# Reshaping a two-helix interface on a strand-rich protein surface

The target is an SgcJ/EcaC family oxidoreductase from Nocardioides; the sequence shown may be one domain of it.

Target sequence: MVVLGLVAAALLAWAARGDDASAKPSSQPVVLSGDDATAAVDAAAKAAETIVAVSWQDYDQEVDEAAALMTQDFATKYRATAADIKDAFVADKTVVQARVVAQGVTHATRTEVQALVFLNQYISKDGGDTTYTPYRALVTVIHTQDGWVVSNLDTK

The site is mostly β-strand. Val101 to Thr106 line one stretch, Leu116 to Asn120 a second, and Thr133 to Arg136 a third, with Lys156 in a nearby loop. It mixes greasy surface (Val101, Val105, Leu116, Phe118), exposed backbone, and positive charge at Arg136 and Lys156.

The binder is an 86-residue minibinder.

Starting binder sequence: SEEDYELSEEEIEEIKEFAKDLFFILDQKVENGKLTKEVFEAAIEQLKQYFAQFPGKEAEEYEEEILEEIFEKYYNNPNFDNPDLQ

Computed backbone of the complex, before any changes:
């Protein structure tokens, strides 16, 4: 769906085509202490906002910051797609902002939580009018010594 | 005409999946005692923006049906103050 803007369209195209980008780590990270799936879901929502929000002005730095919130396998696919779209994104002077407006738990174990998030993107090009693009996503986070990291973001 | 646009089977299935996801979130918020006015209003806004992408009267009827069900299920929820929504 191209109606969502360049970065949003690229992320949605990845989700629609690259389900194998959702490979889970072969080793499980540290076990959750207790059952607080709410903390994991809040972390998933915040990470999704950070991952989706990107500006043409600081593109490489913001891609690096987003990738730091991901597993190595997911980050590799994210960086490849970010590289593929960079020239168009920068040429259009695109800014994407993101806000999660609602979230819930679809699946939870002691080491892995999947959250359903409803997310709004706010996209502007060359300082022009902001367009609003709502969508929803499944965000999978795993608990590691570095905190919660995203192993998959799959738009629906 | 475009106002008489008929949804494909795939579009209808996507609408039903959207509705399922929306009710899943709202039901979970009710179960957790976290269905606030702000969450309720955000769900209504997501519904309206989701249906803005579909032309035609058939899609409007799906939107109205989902909206009615949202109000019937959640407006009088005991963990939710009555919203100022009309």
């Amino acid at each position: 769906m191209v109606v969502l803007g360049l970065v949003a369209a690229a992320l949605l195209a990845w989700a629609a085509r690259g389900d194998d980008a959702s490979a889970k780590p072969s080793s499980q990270p540290v076990v959750l202490s207790g059952d607080d799936a709410t903390a994991a879901v809040d972390a998933a929502a915040k990470a999704a906002e950070t991952i989706v929000a990107v500006s043409w002005q600081d593109y490489d730095q913001e891609v690096d910051e987003a990738a730091a919130l991901m597993t190595q396998d997911f980050a590799t696919k994210y960086r490849a797609t970010a590289a593929d779209i960079k020239d168009a994104f920068v040429a259009d002077k695109t800014v994407v902002q993101a806000r999660v407006v609602a979230q819930g738990v679809t699946h939870a174990t002691r080491t892995e939580v999947q959250a359903l998030v409803f997310l709004n993107q706010y996209i502007s090009k060359d300082g022009g009018d902001t367009t609003y693009t709502p969508y929803r996503a499944l965000v999978t986070v795993i608990h590691t010594q570095d905190g919660w990291v995203v192993s998959n973001l799959d738009t629906k | 005409s475009e106002e008489d646009y008929e949804l494909s089977e795939e579009e209808i299935e996507e609408i039903k999946e959207f509705a399922k996801d929306l009710f899943f979130i709202l039901d979970q918020k009710v179960e957790n005692g976290k269905l606030t006015k702000e969450v309720f209003e955000a769900a209504i806004e997501q519904l309206k923006q989701y249906f803005a992408q579909f032309p035609g009267k058939e899609a409007e009827e799906y939107e109205e049906e989902i909206l009615e069900e949202i109000f019937e299920k959640y407006y009088n929820n005991p963990n939710f103050d009555n919203p100022d929504l009309q």

Its helix 1 supplies Phe18, Asp21, Leu22, Phe24, Ile25, Gln28 and Lys29, while helix 2 supplies Gln46 and Gln49. Every structure and every verdict on binding below is computed, not measured in a laboratory.

## 1. F18D + D21Q

Both mutations lie in helix 1, facing Arg136. The modelled interaction gets far weaker, and the current lead stays. In the lead, Phe18 packs against the target's Phe118 and Arg136, while Asp21 forms salt bridges with Arg136 and Lys156. The mutant has no reliably predicted placement on the target. Glutamine carries no charge to pair with those two basic residues, a likely part of the loss, but the two mutations cannot be separated.

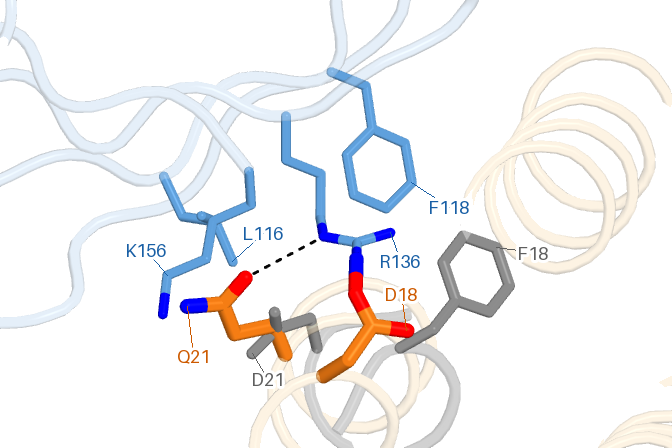
F18D + D21Q beside the target's Leu116, Phe118, Arg136 and Lys156; the old side chains are gray, the new ones orange and the target's residues blue. Each close-up shows one of several predicted models, with close polar atoms joined by dashes; some don't hold up in repeat predictions, and the text doesn't count them.

## 2. L22M + Q53F

Position 22 is in helix 1 and position 53 in helix 2. The modelled interaction holds level, so the current lead stays. Met22 still packs against the target's Phe118, as Leu22 does, probably because both side chains are greasy and similar in size. Residue 53 has no steady contact before or after. Elsewhere, the binder's Glu17 gains a salt bridge with Lys156 and Ile25 reaches Ala102, without a predicted benefit overall.

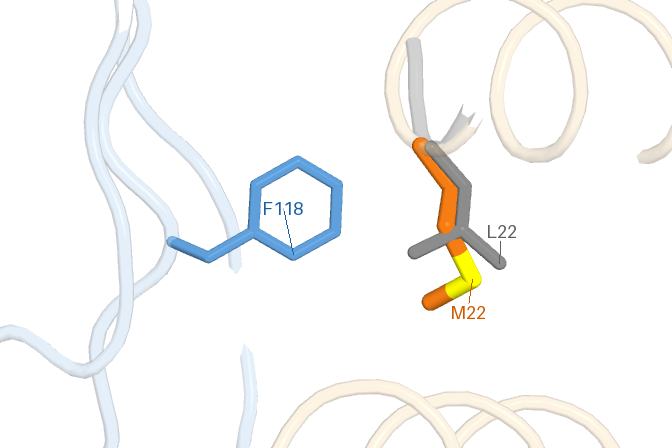
L22M beside the target's Phe118.

## 3. D21G + K34L

Position 21 returns, now with a loop mutation at position 34. The modelled interaction gets far weaker, and the lead is kept. Asp21 packs against Leu116, Phe118 and Arg136 and bridges to Arg136 and Lys156; glycine has no side chain to do either. That probably matters more than K34L, since Lys34 has no steady target contact, though the pair is tested only together. Again, the model finds no dependable pose.

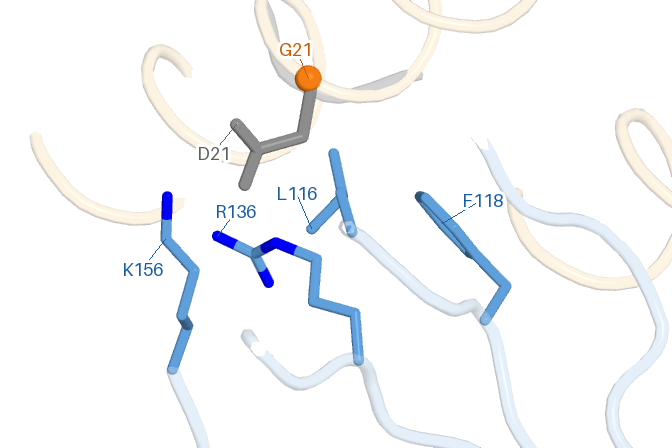
D21G, laid onto the earlier design's pose, beside the target's Leu116, Phe118, Arg136 and Lys156.

## 4. Q46E + Q53A

Both mutations are in helix 2. The modelled interaction is essentially unchanged, and the current lead stays. Glu46 keeps the hydrogen bond to the target's Asn120 and the packing on Phe118, but loses Val101. Nearby, the binder's Gln49 lets go of Pro134. Residue 53 touches nothing steadily in either version. Glutamate is close to glutamine in size and still polar, which may be why the swap is tolerated.

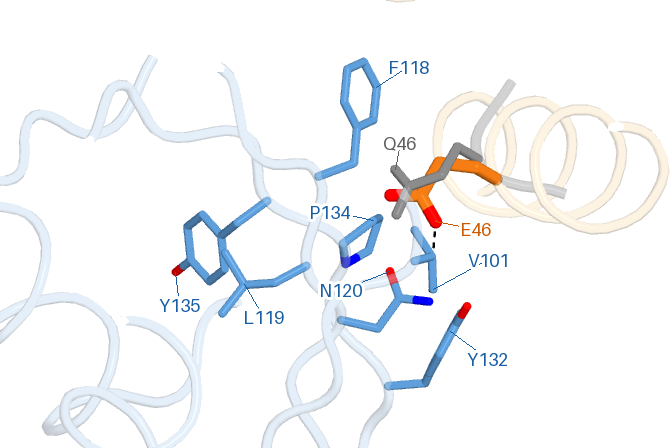
Q46E beside the target's Val101, Phe118, Leu119, Asn120, Tyr132, Pro134 and Tyr135.

## 5. Q49L + P78V

Position 49 is in helix 2, position 78 in a loop near the binder's end. The modelled interaction gets stronger, and this mutant becomes the current lead. Gln49 packs on the target's Tyr132 and Pro134; Leu49 keeps only Pro134. A greasy side chain may suit proline better than a polar one, even with fewer neighbours. Residue 78 makes no steady contact, but its share in the gain remains untested.

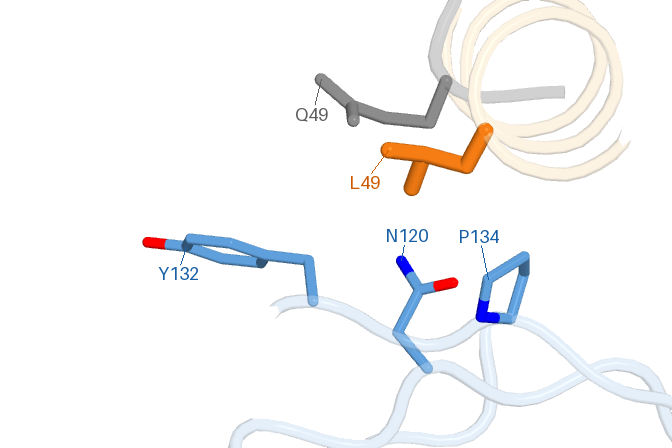
Q49L beside the target's Asn120, Tyr132 and Pro134.

## 6. N32Q + F51A

Position 32 lies in helix 1 and position 51 in helix 2. The modelled interaction gets stronger again, and the mutant is carried forward as the lead. Neither residue has a steady target contact before or after the change, so the interface offers no explanation for the gain.

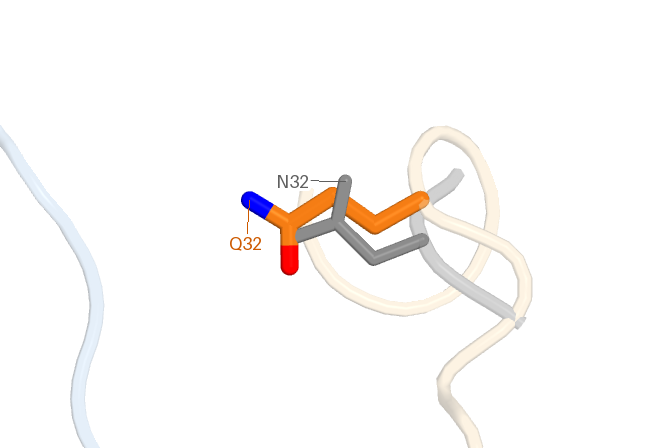
N32Q, with no target residue close enough to be drawn.

## 7. F24K + N79K

Position 24 is in helix 1; position 79 is in a loop. The modelled interaction gets weaker, and the current lead stays. Phe24 packs on the target's Val105 and Thr106, whereas Lys24 only grazes them. A charged side chain is probably a poor replacement for an aromatic ring here. The binder's Ile25 picks up Gly104, which does not make up the difference. Residue 79 has no steady contact in either form.

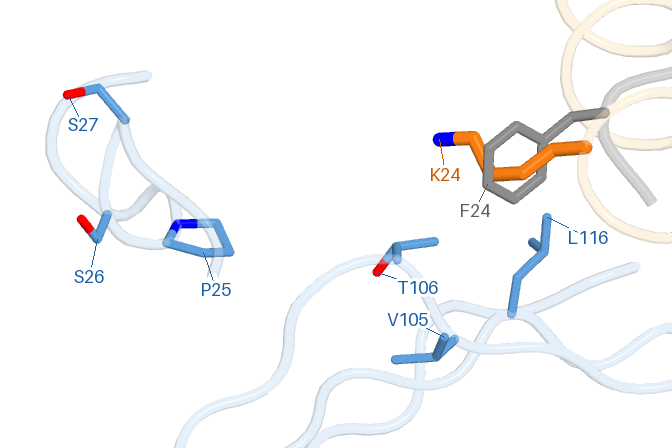
F24K beside the target's Pro25, Ser26, Ser27, Val105, Thr106 and Leu116.

## 8. F24Y + E45D

Position 24 changes again, alongside position 45 in helix 2. The modelled interaction stays about where it was, and so does the lead. Tyr24 still packs on the target's Thr106 and gives up its packing on Val105, but its side chain hydrogen-bonds to Val105's backbone. Keeping an aromatic ring plausibly preserves most of what Phe24 offers. Residue 45 makes no steady contact.

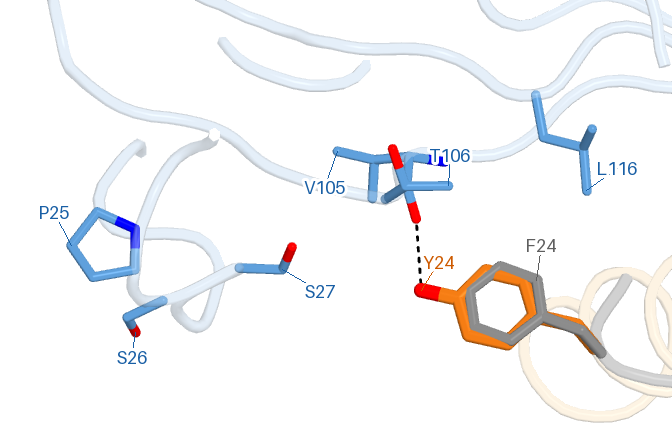
F24Y beside the target's Pro25, Ser26, Ser27, Val105, Thr106 and Leu116.

## 9. E17K + L49S

Position 17 is in helix 1, at the edge of the site near Arg136; position 49 is in helix 2. The modelled interaction gets far weaker, and the lead stays. Yet the listed contacts hardly move: residue 17 still only brushes Arg136, and Ser49 still packs on Pro134. Those contacts do not account for so large a drop. Placing lysine's positive charge near Arg136 may contribute, but so may the loss of leucine's greasy bulk.

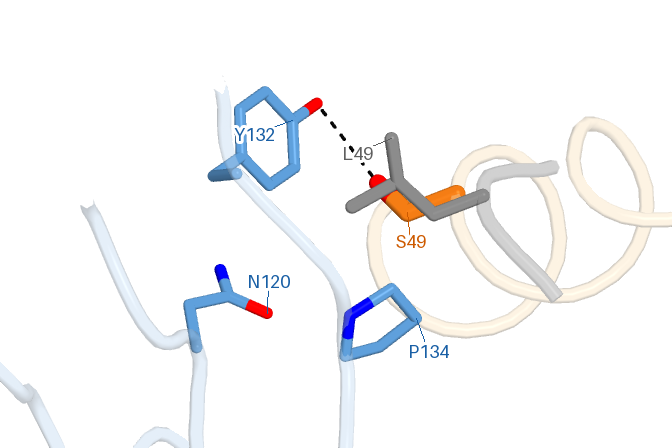
L49S beside the target's Asn120, Tyr132 and Pro134.

## 10. E17N + A52E

Position 17 is changed once more, with position 52 in helix 2. The modelled interaction is on a par with the current lead, which stays. Asn17, like Glu17, makes only marginal contact with the target's Arg136, and residue 52 has no steady contact. Asparagine is neutral, so it adds no positive charge beside Arg136, which may be why the change is tolerated.

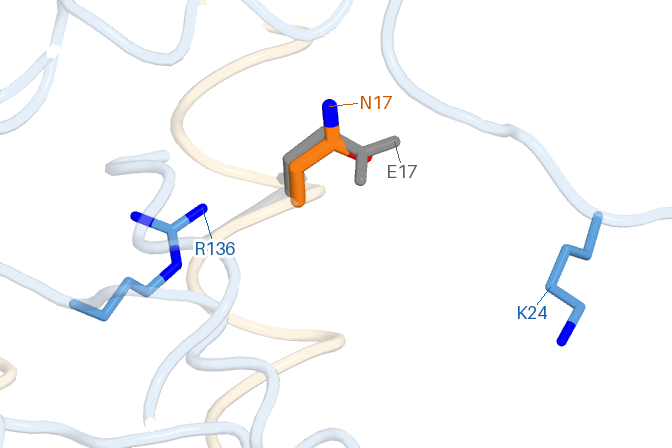
E17N beside the target's Lys24 and Arg136.

## 11. F18D + Q46M

This mutant joins a helix 1 mutation to one in helix 2. The modelled interaction gets far weaker, and the lead is retained. Phe18 packs on the target's Phe118 and Arg136; Gln46 packs on Val101 and Phe118 and hydrogen-bonds to Asn120 and to Leu119's backbone. With both replaced, the predicted placement becomes unreliable. Methionine's side chain lacks glutamine's hydrogen-bonding ability, a plausible cost, but F18D may account for much of the drop.

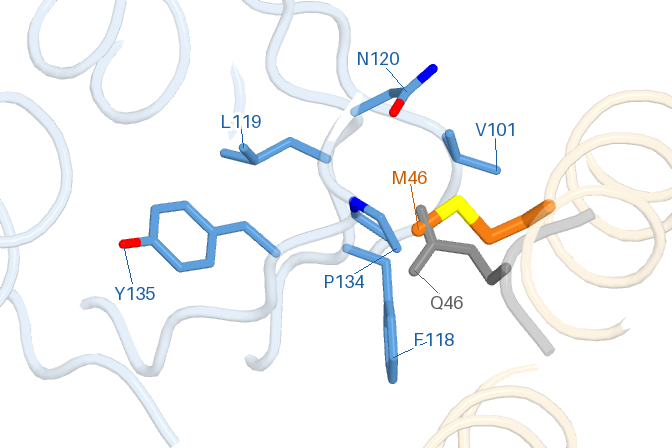
Q46M beside the target's Val101, Phe118, Leu119, Asn120, Pro134 and Tyr135.

## 12. L22G + K29R

Both mutations are in helix 1. The modelled interaction gets far weaker, and the current lead stays. Arg29 keeps the hydrogen bond that Lys29 makes to the backbone of the target's Gln103. Gly22, by contrast, scarcely meets Phe118, where Leu22 packs. The missing greasy side chain is the likelier cause, although the pair is not separated.

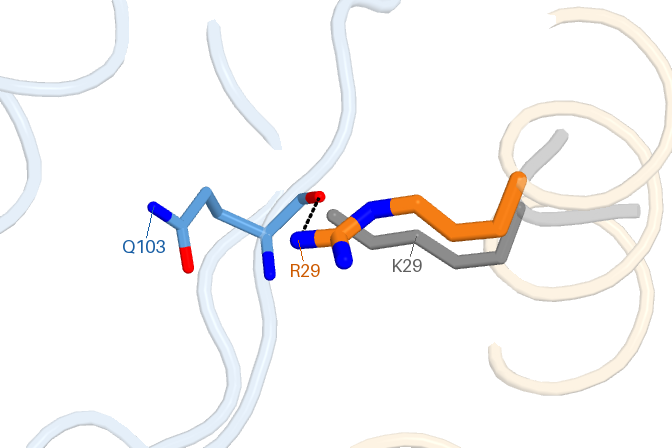
K29R beside the target's Gln103.

## 13. E2D + I25M

Position 2 is in the loop at the binder's start; position 25 is in helix 1. The modelled interaction gets stronger, and this mutant becomes the current lead. Ile25 packs on the target's Gln103, Leu116 and Phe118. Met25 keeps Gln103 and Phe118 and trades Leu116 for Ala102. The binder's Gln28 gains packing on Val105, while Phe18 and Asp21 lose theirs on Phe118. Methionine's long, flexible side chain may fit this surface better. Residue 2 has no steady contact.

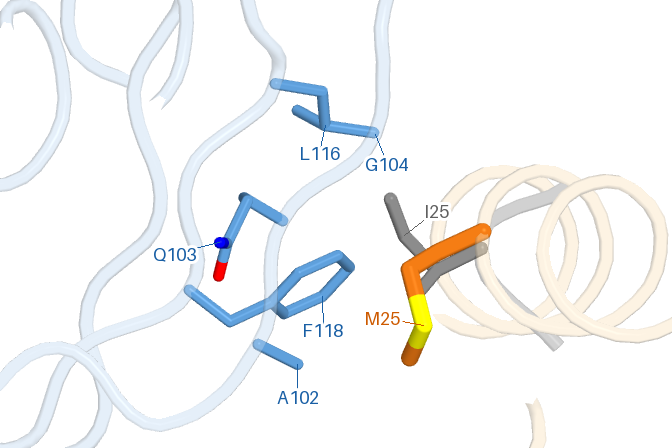
I25M beside the target's Ala102, Gln103, Gly104, Leu116 and Phe118.

## 14. F24S + Q28I

These helix 1 positions both face the strand around Val105. The modelled interaction gets far weaker, and the lead stays. Ser24 loses steady contact with the target altogether. Ile28 packs on Gly104 and Thr106 but drops Gln28's hydrogen bond to Val105's backbone. Serine is probably too small to replace the ring, and isoleucine's side chain cannot hydrogen-bond; the two effects are not separated.

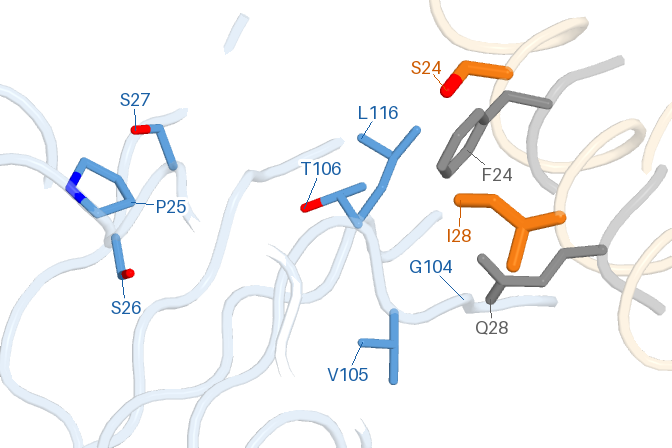
F24S + Q28I beside the target's Pro25, Ser26, Ser27, Gly104, Val105, Thr106 and Leu116.

## 15. F24V + A42R

Position 24 is paired here with position 42 in helix 2. The modelled interaction gets far weaker, and the lead is unchanged. Val24 makes only faint contact with the target's Val105, Thr106 and Leu116, whereas Arg42 still packs on Val101 as Ala42 does. Valine is greasy but probably too small to stand in for phenylalanine. The binder's Phe18 regains Phe118, to no predicted advantage.

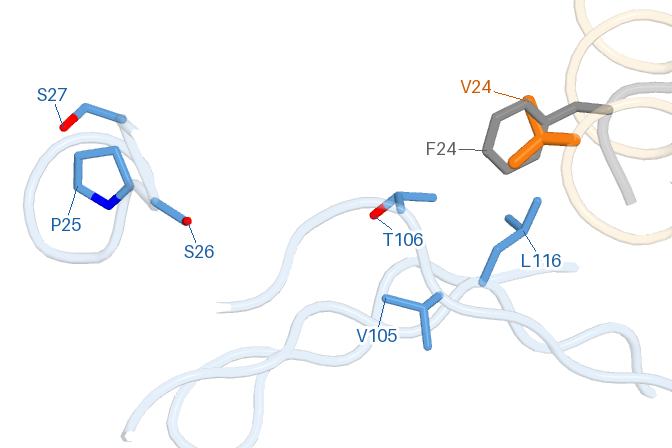
F24V beside the target's Pro25, Ser26, Ser27, Val105, Thr106 and Leu116.

## The final design

The mutant from trial 13 remains the overall best. It carries E2D, I25M, N32Q, Q49L, F51A and P78V, and its modelled interaction is far stronger than the starting design's.

Final binder sequence: SDEDYELSEEEIEEIKEFAKDLFFMLDQKVEQGKLTKEVFEAAIEQLKLYAAQFPGKEAEEYEEEILEEIFEKYYNNVNFDNPDLQ

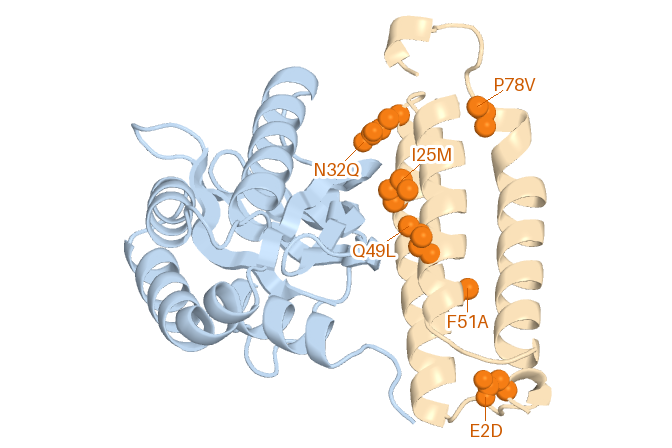
The whole final complex, with the target in pale blue, the binder in pale orange and the side chains that differ from the start as orange spheres.

## What this target wants from a binder

The predictions favor an acid at position 21, facing Arg136 and Lys156; both replacements fail badly, though each has a partner mutation. Position 24 wants an aromatic ring against Val105 and Thr106: tyrosine holds level, while lysine, serine and valine all lose ground.

Beside Phe118, position 22 accepts leucine or methionine but probably not glycine. Methionine at 25 and leucine at 49 appear in improved mutants, so greasy side chains look favorable there. At 46, glutamine or glutamate serves; methionine is doubtful. Gln28 and Lys29 reach strand backbone, and both are worth keeping, although arginine preserves the contact at 29.

Avoid aspartate at 18, which appears only in failing pairs, and be wary of lysine at 17, near Arg136. Finally, N32Q + F51A is a reminder that a predicted gain can come without any visible change in contacts.